# Substitutions in a minibinder against Nocardiopsis UbiE

The target is the ubiquinone/menaquinone biosynthesis C-methylase UbiE from Nocardiopsis.

Target sequence: MVSTAGEDMNVRRPWTGRGRAEPWEGPALRRTREILCAGARERTLEVGVGTGANLRYYPPQVRLTAIDTDSAALASARKRSEELGLVARFTEGDALSLDFPDEGFETVVCMLALDTVDDRARALREMYRVLVPGGRLLAAERIPRARLLPRLSARRREHRRAPREEAAEAGFRVGHHDRLFFGTVERMVAHRP

Starting binder sequence: PTEEQLEIFFDMLDGLFALEKLKRSVAASMKSGDKEKTLDAIDEAYISLYKITEKYYKKYIAQ

The predicted pose of the binder on its target:
Amino acid sequence: MVSTAGEDMNVRRPWTGRGRAEPWEGPALRRTREILCAGARERTLEVGVGTGANLRYYPPQVRLTAIDTDSAALASARKRSEELGLVARFTEGDALSLDFPDEGFETVVCMLALDTVDDRARALREMYRVLVPGGRLLAAERIPRARLLPRLSARRREHRRAPREEAAEAGFRVGHHDRLFFGTVERMVAHRP
Amino acid sequence: PTEEQLEIFFDMLDGLFALEKLKRSVAASMKSGDKEKTLDAIDEAYISLYKITEKYYKKYIAQ
């Protein structure tokens, strides 16, 4: 019964009146986090964990390592992990130079983090490097405005690439992908061959 | 959709992402007892803008 909390998905949240409901829980974003994180297997790295919006959605079997450059955000994510009873490792880290060995993870999760880095291609190559062969990148990222509205942008055409095209350029074989959030966010499953 | 309508639509989307970024910043840096109340206010603003954005999308963008 989806309305037991009083409202539909765009105004309803699973909460008990604490005021910490997930405010962006339009059906697409909540479902995106749920579906994306449900695909995580074994050793999983989340790049750009922020305050931990994804944490509740990881299967209990996942061995989660999560990084962000923002130490205050990581402190909040650790607290949320403890509240959820989730065992995970949180480390300050830079997506442009991941402090992990080659082929250390079966899964990398990256959701709405690529807009925060200076070199998206380098970040994707680092994610590729730390994945085992056959490992998966689970991602949901904004499609650049220039890619969606080419006639309105005088900007360089390199800003027109969709996230799946960037992943392919970094060496991933892109499998399933779709568009969410009014067609402006691309969700994908991509493999390191 | 017209060029102006598309620009307004993308400005609305930028607003939604800005509110999400603000929420993360507040969650990470605020230590006051009013932190939860501030996060709730940001949530309400987000929901309001999302509803307006969805209505605009359906009327002018999705055709």
């Amino acid at each position: 019964m989806v309305s037991t909390a009083g409202e539909d998905m765009n105004v309803r949240r699973p909460w008990t009146g604490r005021g910490r409901a997930e405010p962006w829980e339009g059906p697409a974003l909540r479902r995106t986090r749920e579906i994306l994180c449900a695909g995580a297997r074994e050793r999983t790295l989340e790049v750009g964990v922020g305050t931990g919006a994804n944490l509740r959605y990881y299967p209990p079997q996942v061995r989660l390592t999560a990084i962000d450059t923002d130490s205050a955000a990581l402190a909040s994510a650790r607290k949320r992990s403890e509240e959820l009873g989730l065992v995970a490792r949180f480390t300050e880290g830079d997506a442009l130079s991941l402090d992990f060995p080659d082929e250390g993870f079966e899964t990398v999760v990256c959701m709405l983090a690529l807009d925060t880095v200076d070199d998206r291609a380098r970040a994707l190559r680092e994610m590729y490097r730390v994945l085992v062969p056959g490992g998966r990148l689970l991602a949901a990222e904004r499609i650049p405005r220039a890619r969606l509205l080419p006639r309105l942008s005088a900007r360089r055409r390199e800003h027109r690439r969709a996230p799946r095209e960037e992943a392919a350029e970094a060496g991933f074989r892109v499998g399933h992908h779709d568009r969410l959030f009014f067609g402006t966010v691309e969700r994908m499953v991509a493999h390191r061959p | 959709p017209t060029e102006e309508q598309l620009e307004i639509f993308f400005d609305m989307l930028d607003g939604l992402f800005a509110l999400e970024k603000l929420k993360r910043s507040v969650a990470a840096s605020m230590k006051s007892g009013d932190k939860e109340k501030t996060l709730d206010a940001i949530d309400e603003a987000y929901i309001s803008l999302y509803k307006i954005t969805e209505k605009y999308y359906k009327k002018y963008i999705a055709q």

All structures and effects on binding described here are computed predictions, not measurements.

## Asp40→Gln

Predicted binding with Asp40→Gln is unchanged relative to the starting design. Position 40 lies on the binder's second helix, where neither aspartate nor glutamine keeps hold of the target. Binder Phe10 loses its contact with target Thr184, at no evident cost. The starting design remains the current lead.

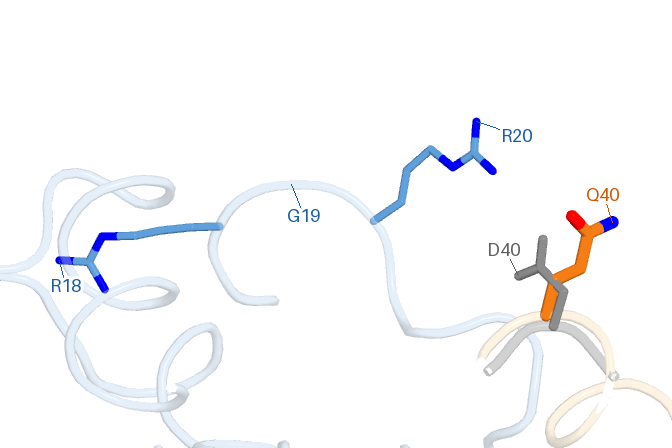
Asp40→Gln, with the old side chain in gray, the new one in orange, and target Arg18, Gly19 and Arg20 in blue. Dashes in these pictures mark polar contacts in a single prediction; a bond that most other predictions lack is treated as absent in the text.

## Leu13→Phe

According to the model, Leu13→Phe likely diminishes binding. Leu13, on the binder's first helix, nestles against target Phe181, Phe182 and Thr184. With phenylalanine there, the binder cannot be placed reliably, so there are no new contacts to inspect. The ring may be too bulky for this spot, and leucine stays.

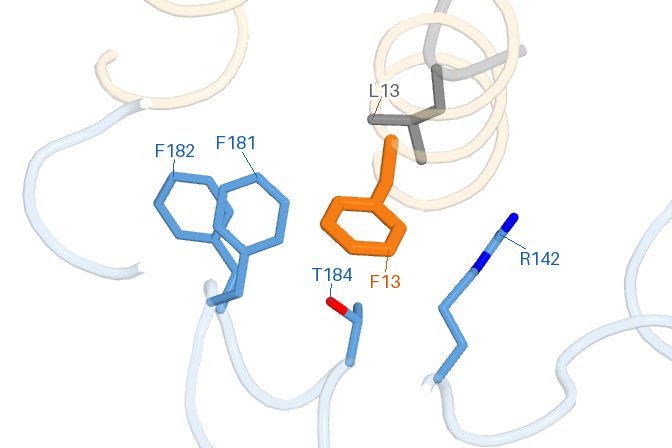
Leu13→Phe, with target Arg142, Phe181, Phe182 and Thr184.

## Asp40→Glu

The Asp40→Glu mutant shows unchanged binding in the prediction. Glutamate keeps the negative charge and reaches one carbon farther, yet it finds no lasting partner on the target either. The substitution is set aside.

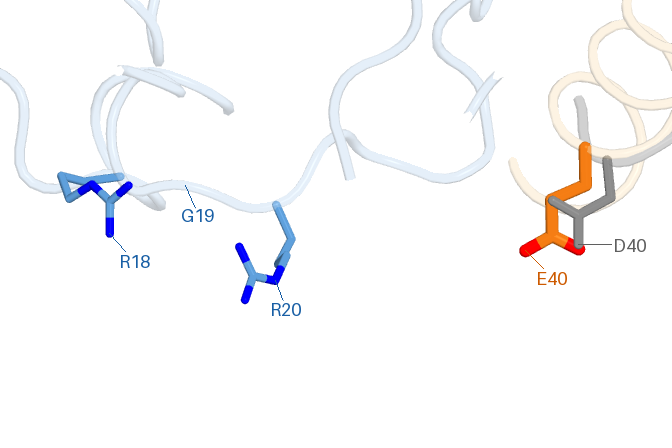
Asp40→Glu, with target Arg18, Gly19 and Arg20.

## Ser29→Arg

In the Ser29→Arg mutant, the modelled association with the target is stronger than in the current lead. The short serine on the binder's first helix has no stable target contact, whereas arginine forms a salt bridge with target Asp70 and rests against target Ala72.

The new charge pair probably explains the gain, which comes even though binder Ala27 loses a backbone hydrogen bond to target Ser76. This mutant becomes the current lead.

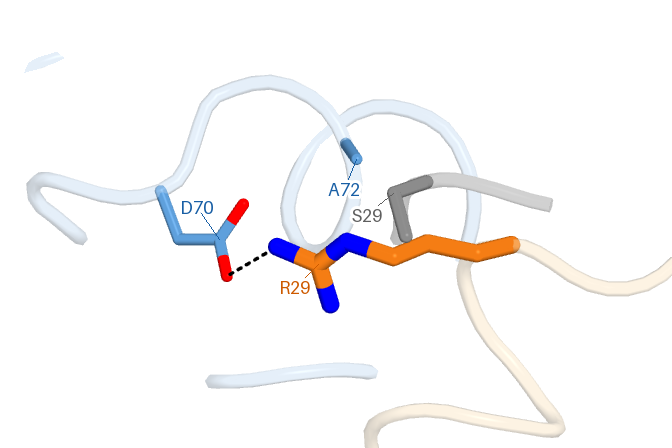
Ser29→Arg, with target Asp70 and Ala72.

## Asp14→Thr

Here Asp14→Thr lowers predicted binding. Asp14, on the binder's first helix, forms salt bridges with target Arg142 and Arg145. Threonine is neutral and only grazes Arg145, so the loss of charge pairing is the likely cause. A new contact between binder Ile47 and target Trp24 does not make up for it, and aspartate is retained.

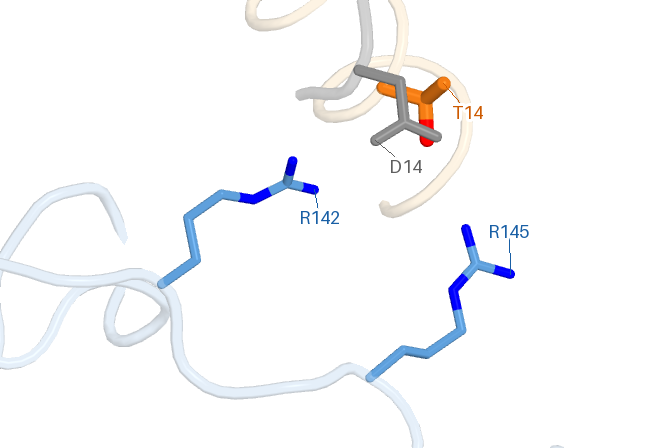
Asp14→Thr, with target Arg142 and Arg145.

## Leu39→Phe

For Leu39→Phe, the prediction is no change in binding relative to the current lead. Leucine, on the second helix, has no persistent target contact, while phenylalanine lies against target Pro23 and Trp24. Binder Lys23 also gains a hydrogen bond to the backbone of target Pro23, and binder Tyr46 meets target Ala28. The contacts do not explain why these additions bring no benefit. Leucine stays.

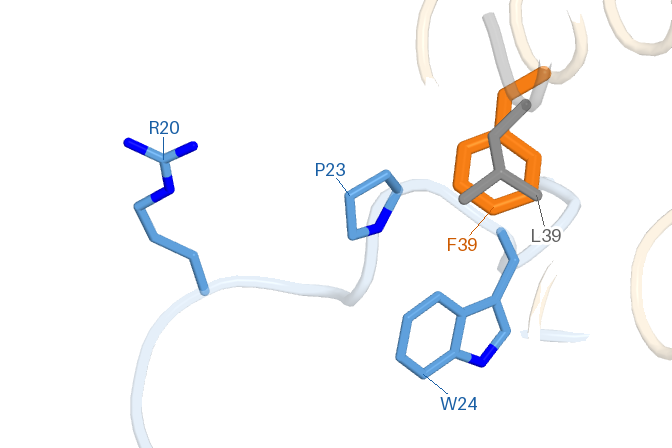
Leu39→Phe, with target Arg20, Pro23 and Trp24.

## Asp40→Asn

The model suggests that Asp40→Asn has no effect on binding. Asparagine removes the charge at nearly the same size and, like aspartate, makes no sustained contact with the target. Together with the glutamine and glutamate mutants, this suggests that modest changes in length or charge matter little here. The current lead stands.

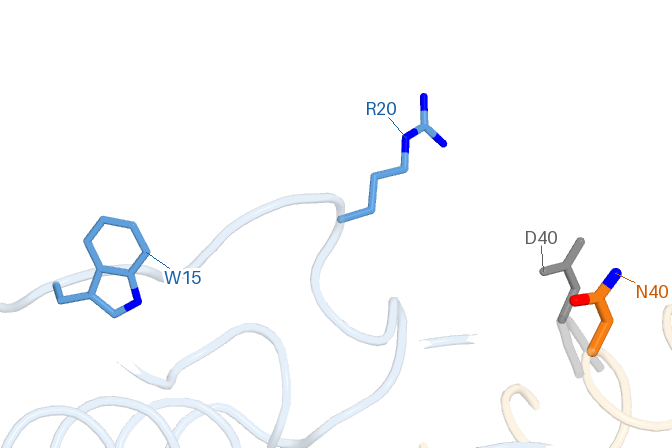
Asp40→Asn, with target Trp15 and Arg20.

## Phe10→Gln

The Phe10→Gln mutant shows poorer computed binding. Phe10, on the binder's first helix, sits against target Arg145, Leu148 and Leu149. Glutamine still reaches Arg145 and Leu149 but loses Leu148. Leucines and the carbon stem of an arginine offer a largely nonpolar surface, which a polar amide probably suits less well. The substitution is not kept.

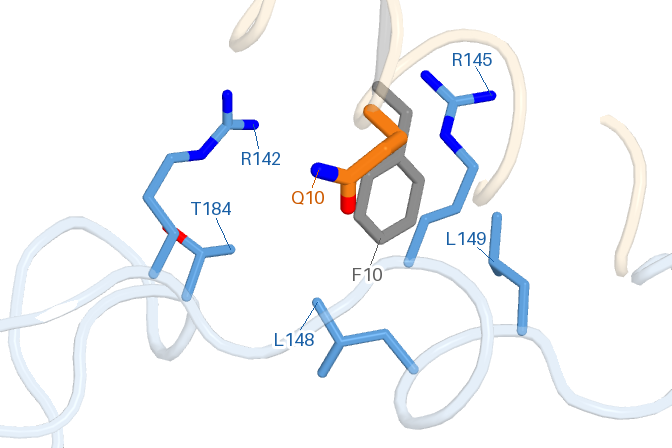
Phe10→Gln, with target residues including Arg145, Leu148 and Leu149.

## Arg24→His

The Arg24→His mutant is expected to hold the target as strongly as the current lead does. Arginine, on the first helix, only brushes target Thr51, while histidine packs against it and forms a hydrogen bond. Binder Leu6 also picks up target Leu152, and binder Ile47 picks up target Pro23. A new hydrogen bond may merely replace one to water, though the contacts leave the result unexplained. Arginine stays.

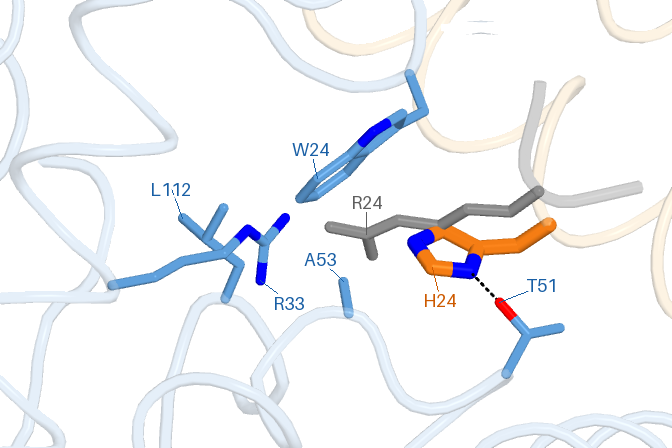
Arg24→His, with target Trp24, Arg33, Thr51, Ala53 and Leu112.

## Ala27→Ile

Here Ala27→Ile raises predicted binding. Alanine, on the first helix, makes only glancing contact with target Ser76. Isoleucine reaches target Thr51, and the backbone hydrogen bond to Ser76 returns. The larger nonpolar side chain plausibly fills space that alanine leaves open and steadies this part of the helix. Ile27 joins Arg29 in the current lead.

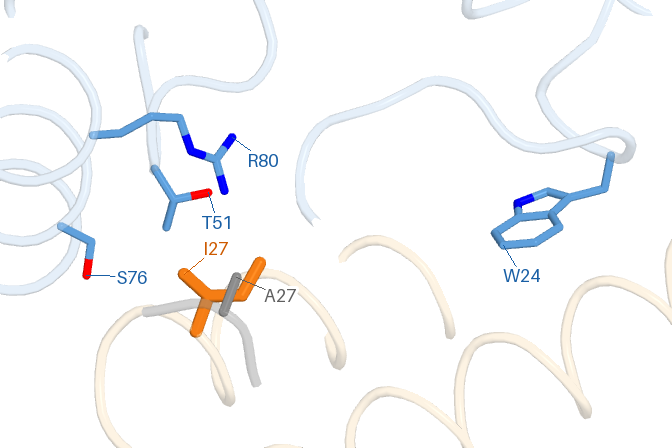
Ala27→Ile, with target Trp24, Thr51, Ser76 and Arg80.

## Leu13→Trp

With Leu13→Trp, predicted binding is greatly weakened relative to the current lead. Leucine fits against target Phe181, Phe182 and Thr184, but the tryptophan mutant yields no trustworthy arrangement of the complex. Tryptophan is larger than phenylalanine and carries a larger penalty, which supports the inference that room here is limited. The substitution is dropped.

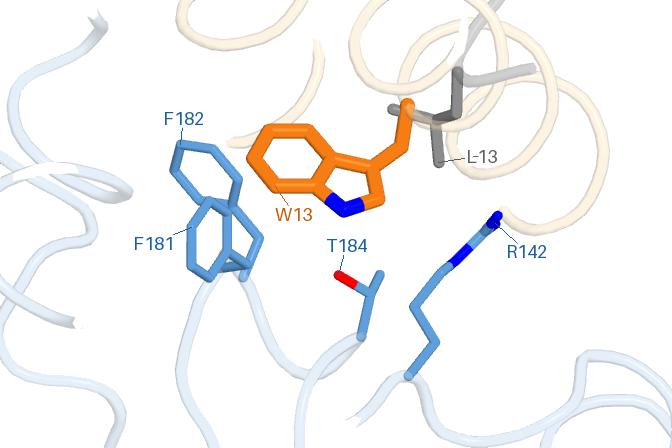
Leu13→Trp, with target Arg142, Phe181, Phe182 and Thr184.

## Tyr57→Phe

Going by the model, Tyr57→Phe likely leaves binding as it is. Both rings lean on target Phe182 from the binder's second helix. They differ only by tyrosine's hydroxyl, which therefore seems to contribute little. The current lead keeps tyrosine.

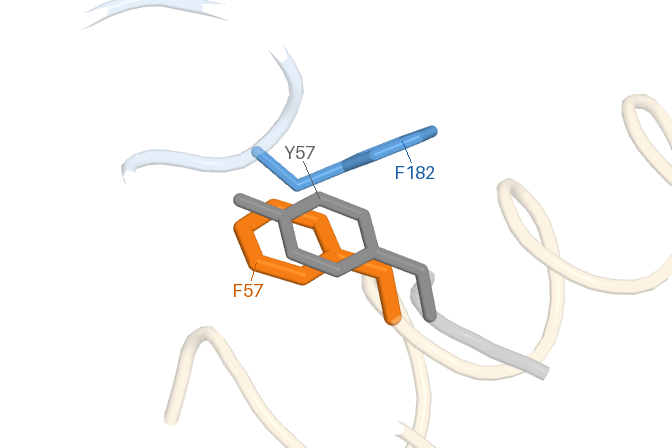
Tyr57→Phe, with target Phe182.

## Phe9→Met

The Phe9→Met mutant shows unchanged modelled binding. On the first helix, methionine takes over phenylalanine's contact with target Phe182, suggesting that a flexible nonpolar chain can stand in for the ring. Elsewhere, binder Tyr50 gains a contact with target Gly26, and binder Phe10 loses a backbone hydrogen bond to target Arg145. Methionine is not carried forward.

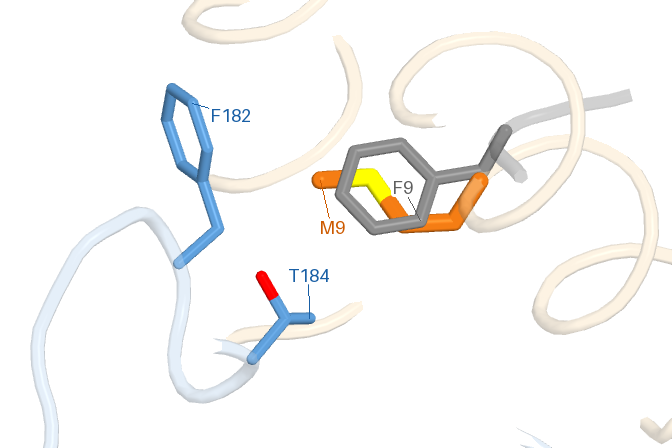
Phe9→Met, with target Phe182 and Thr184.

## Phe10→Leu

In the Phe10→Leu mutant, the predicted hold on the target is stronger than in the current lead. Leucine preserves the packing against target Arg145, Leu148 and Leu149, although the backbone hydrogen bond to Arg145 goes. Read alongside the glutamine mutant, this suggests that the site favors a nonpolar side chain but needs no ring.

Binder Glu3 also gains contact with target Leu149 and hydrogen bonds to the backbone of target Arg151 and Leu152. Meanwhile, binder Glu7 loses a salt bridge with target Arg145, and binder Tyr50 parts from target Phe181. With so much shifting, the gain cannot be assigned to one contact. Leu10 enters the current lead.

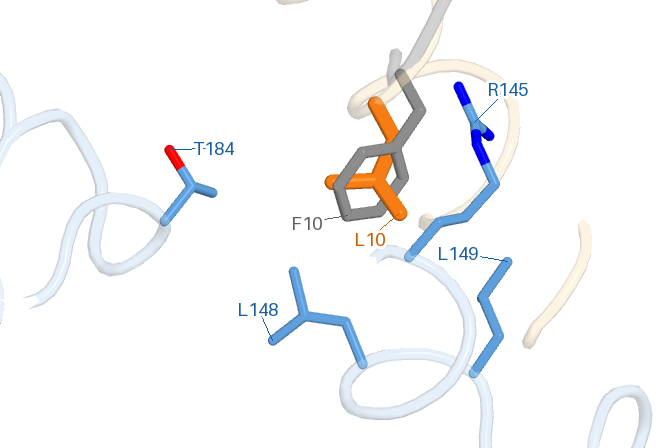
Phe10→Leu, with target Arg145, Leu148, Leu149 and Thr184.

## Leu16→Ile

Here Leu16→Ile keeps computed binding steady. Leucine, on the first helix, presses against target Phe181, which isoleucine only skims. Binder Glu54 loses contact with target Phe182, while binder Ala28 and Tyr46 gain target Ala73 and Gly26, respectively. These changes may offset each other, and leucine stays.

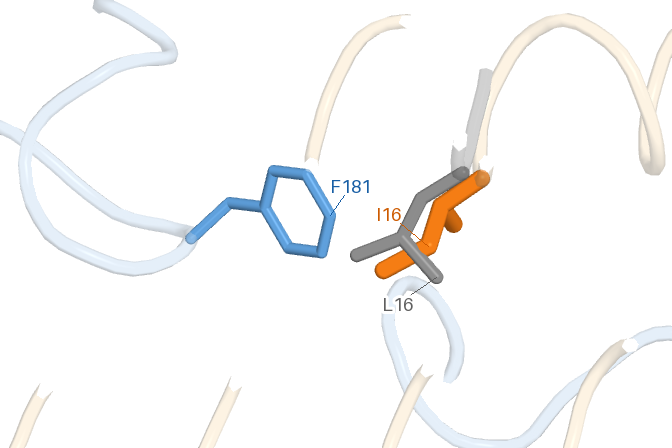
Leu16→Ile, with target Phe181.

## Leu13→Ile

With Leu13→Ile, predicted binding is improved relative to the current lead. Isoleucine touches the same target residues as leucine: Phe181, Phe182 and Thr184. Binder Phe9 gains contact with target Thr184, while binder Glu3 loses its contact with target Leu149 and its hydrogen bond to the backbone of target Arg151.

Unlike the aromatic replacements, isoleucine keeps leucine's volume and only moves the branch point. A closer fit in a confined space would account for all three results, although the contacts alone do not establish it. Ile13 is carried forward.

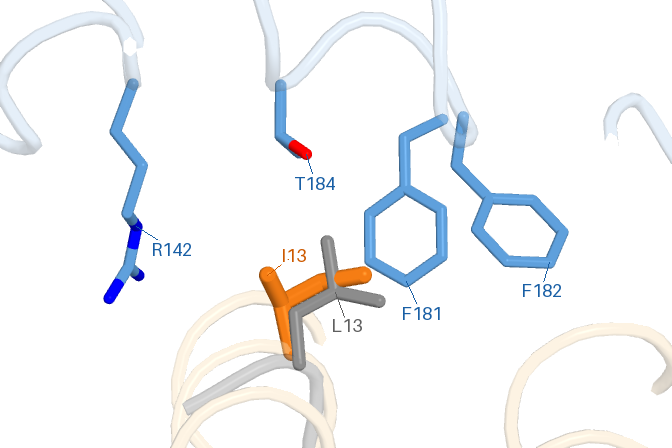
Leu13→Ile, with target Arg142, Phe181, Phe182 and Thr184.

## Leu39→Val

The model indicates that Leu39→Val likely has no effect on binding. Leucine now makes marginal contact with target Pro23, and valine makes equally faint contact with target Arg20. Since neither a larger nor a smaller side chain changes the outcome, this position appears peripheral. Leucine is retained.

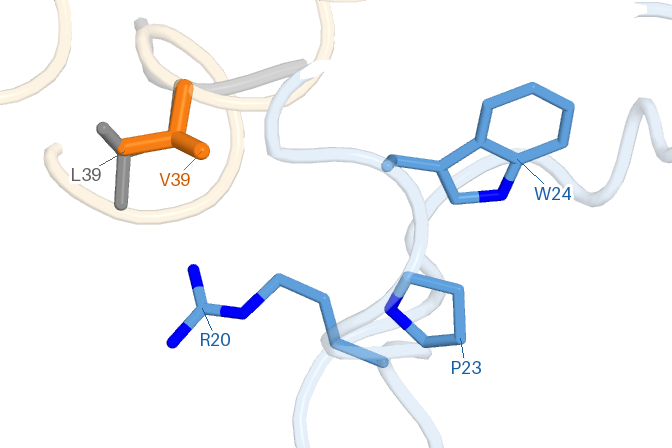
Leu39→Val, with target Arg20, Pro23 and Trp24.

## The resulting design

The best design overall carries Phe10→Leu, Leu13→Ile, Ala27→Ile and Ser29→Arg, all on the first helix. It is predicted to bind far better than the starting design, and its interface is modelled with confidence.

Final binder sequence: PTEEQLEIFLDMIDGLFALEKLKRSVIARMKSGDKEKTLDAIDEAYISLYKITEKYYKKYIAQ

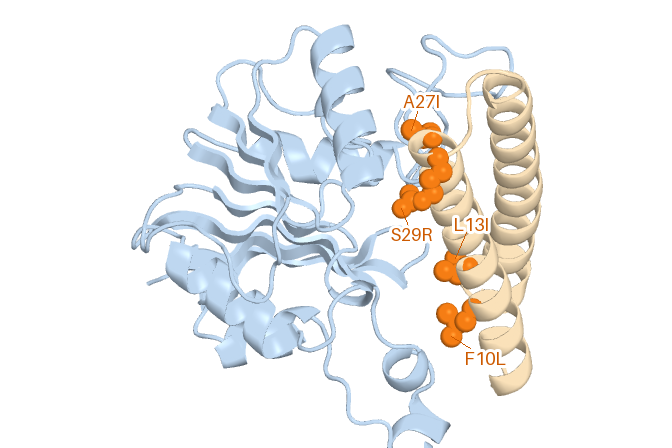
The whole final complex, with the target in pale blue, the binder in pale orange, and the substituted side chains Leu10, Ile13, Ile27 and Arg29 as orange spheres.

## What this target wants from a binder

The predictions favor medium-sized aliphatic side chains on the binder's first helix. Of the residues tried, leucine does best at position 10, against target Arg145, Leu148 and Leu149, and isoleucine at position 13, against target Phe181, Phe182 and Thr184. Isoleucine also beats alanine at position 27, where it reaches target Thr51.

Binder Phe9, Leu16, Phe17, Tyr50 and Tyr57 help cover the two target phenylalanines. Similar nonpolar side chains are tolerated at positions 9, 16 and 57, while positions 17 and 50 are untested.

Around this packing, the predictions favor complementary charges: binder Asp14 facing target Arg142 and Arg145, and binder Arg29 facing target Asp70. Binder Asp11 and Glu20 form further salt bridges with target Arg145 and Arg33, respectively, though no mutant probes their worth.

The changes to avoid, as modelled, are a bulky aromatic at binder position 13, a polar side chain such as glutamine at 10, and loss of the acid at 14. The substitutions tried at 24, 39 and 40 bring no predicted gain, even where they add contacts.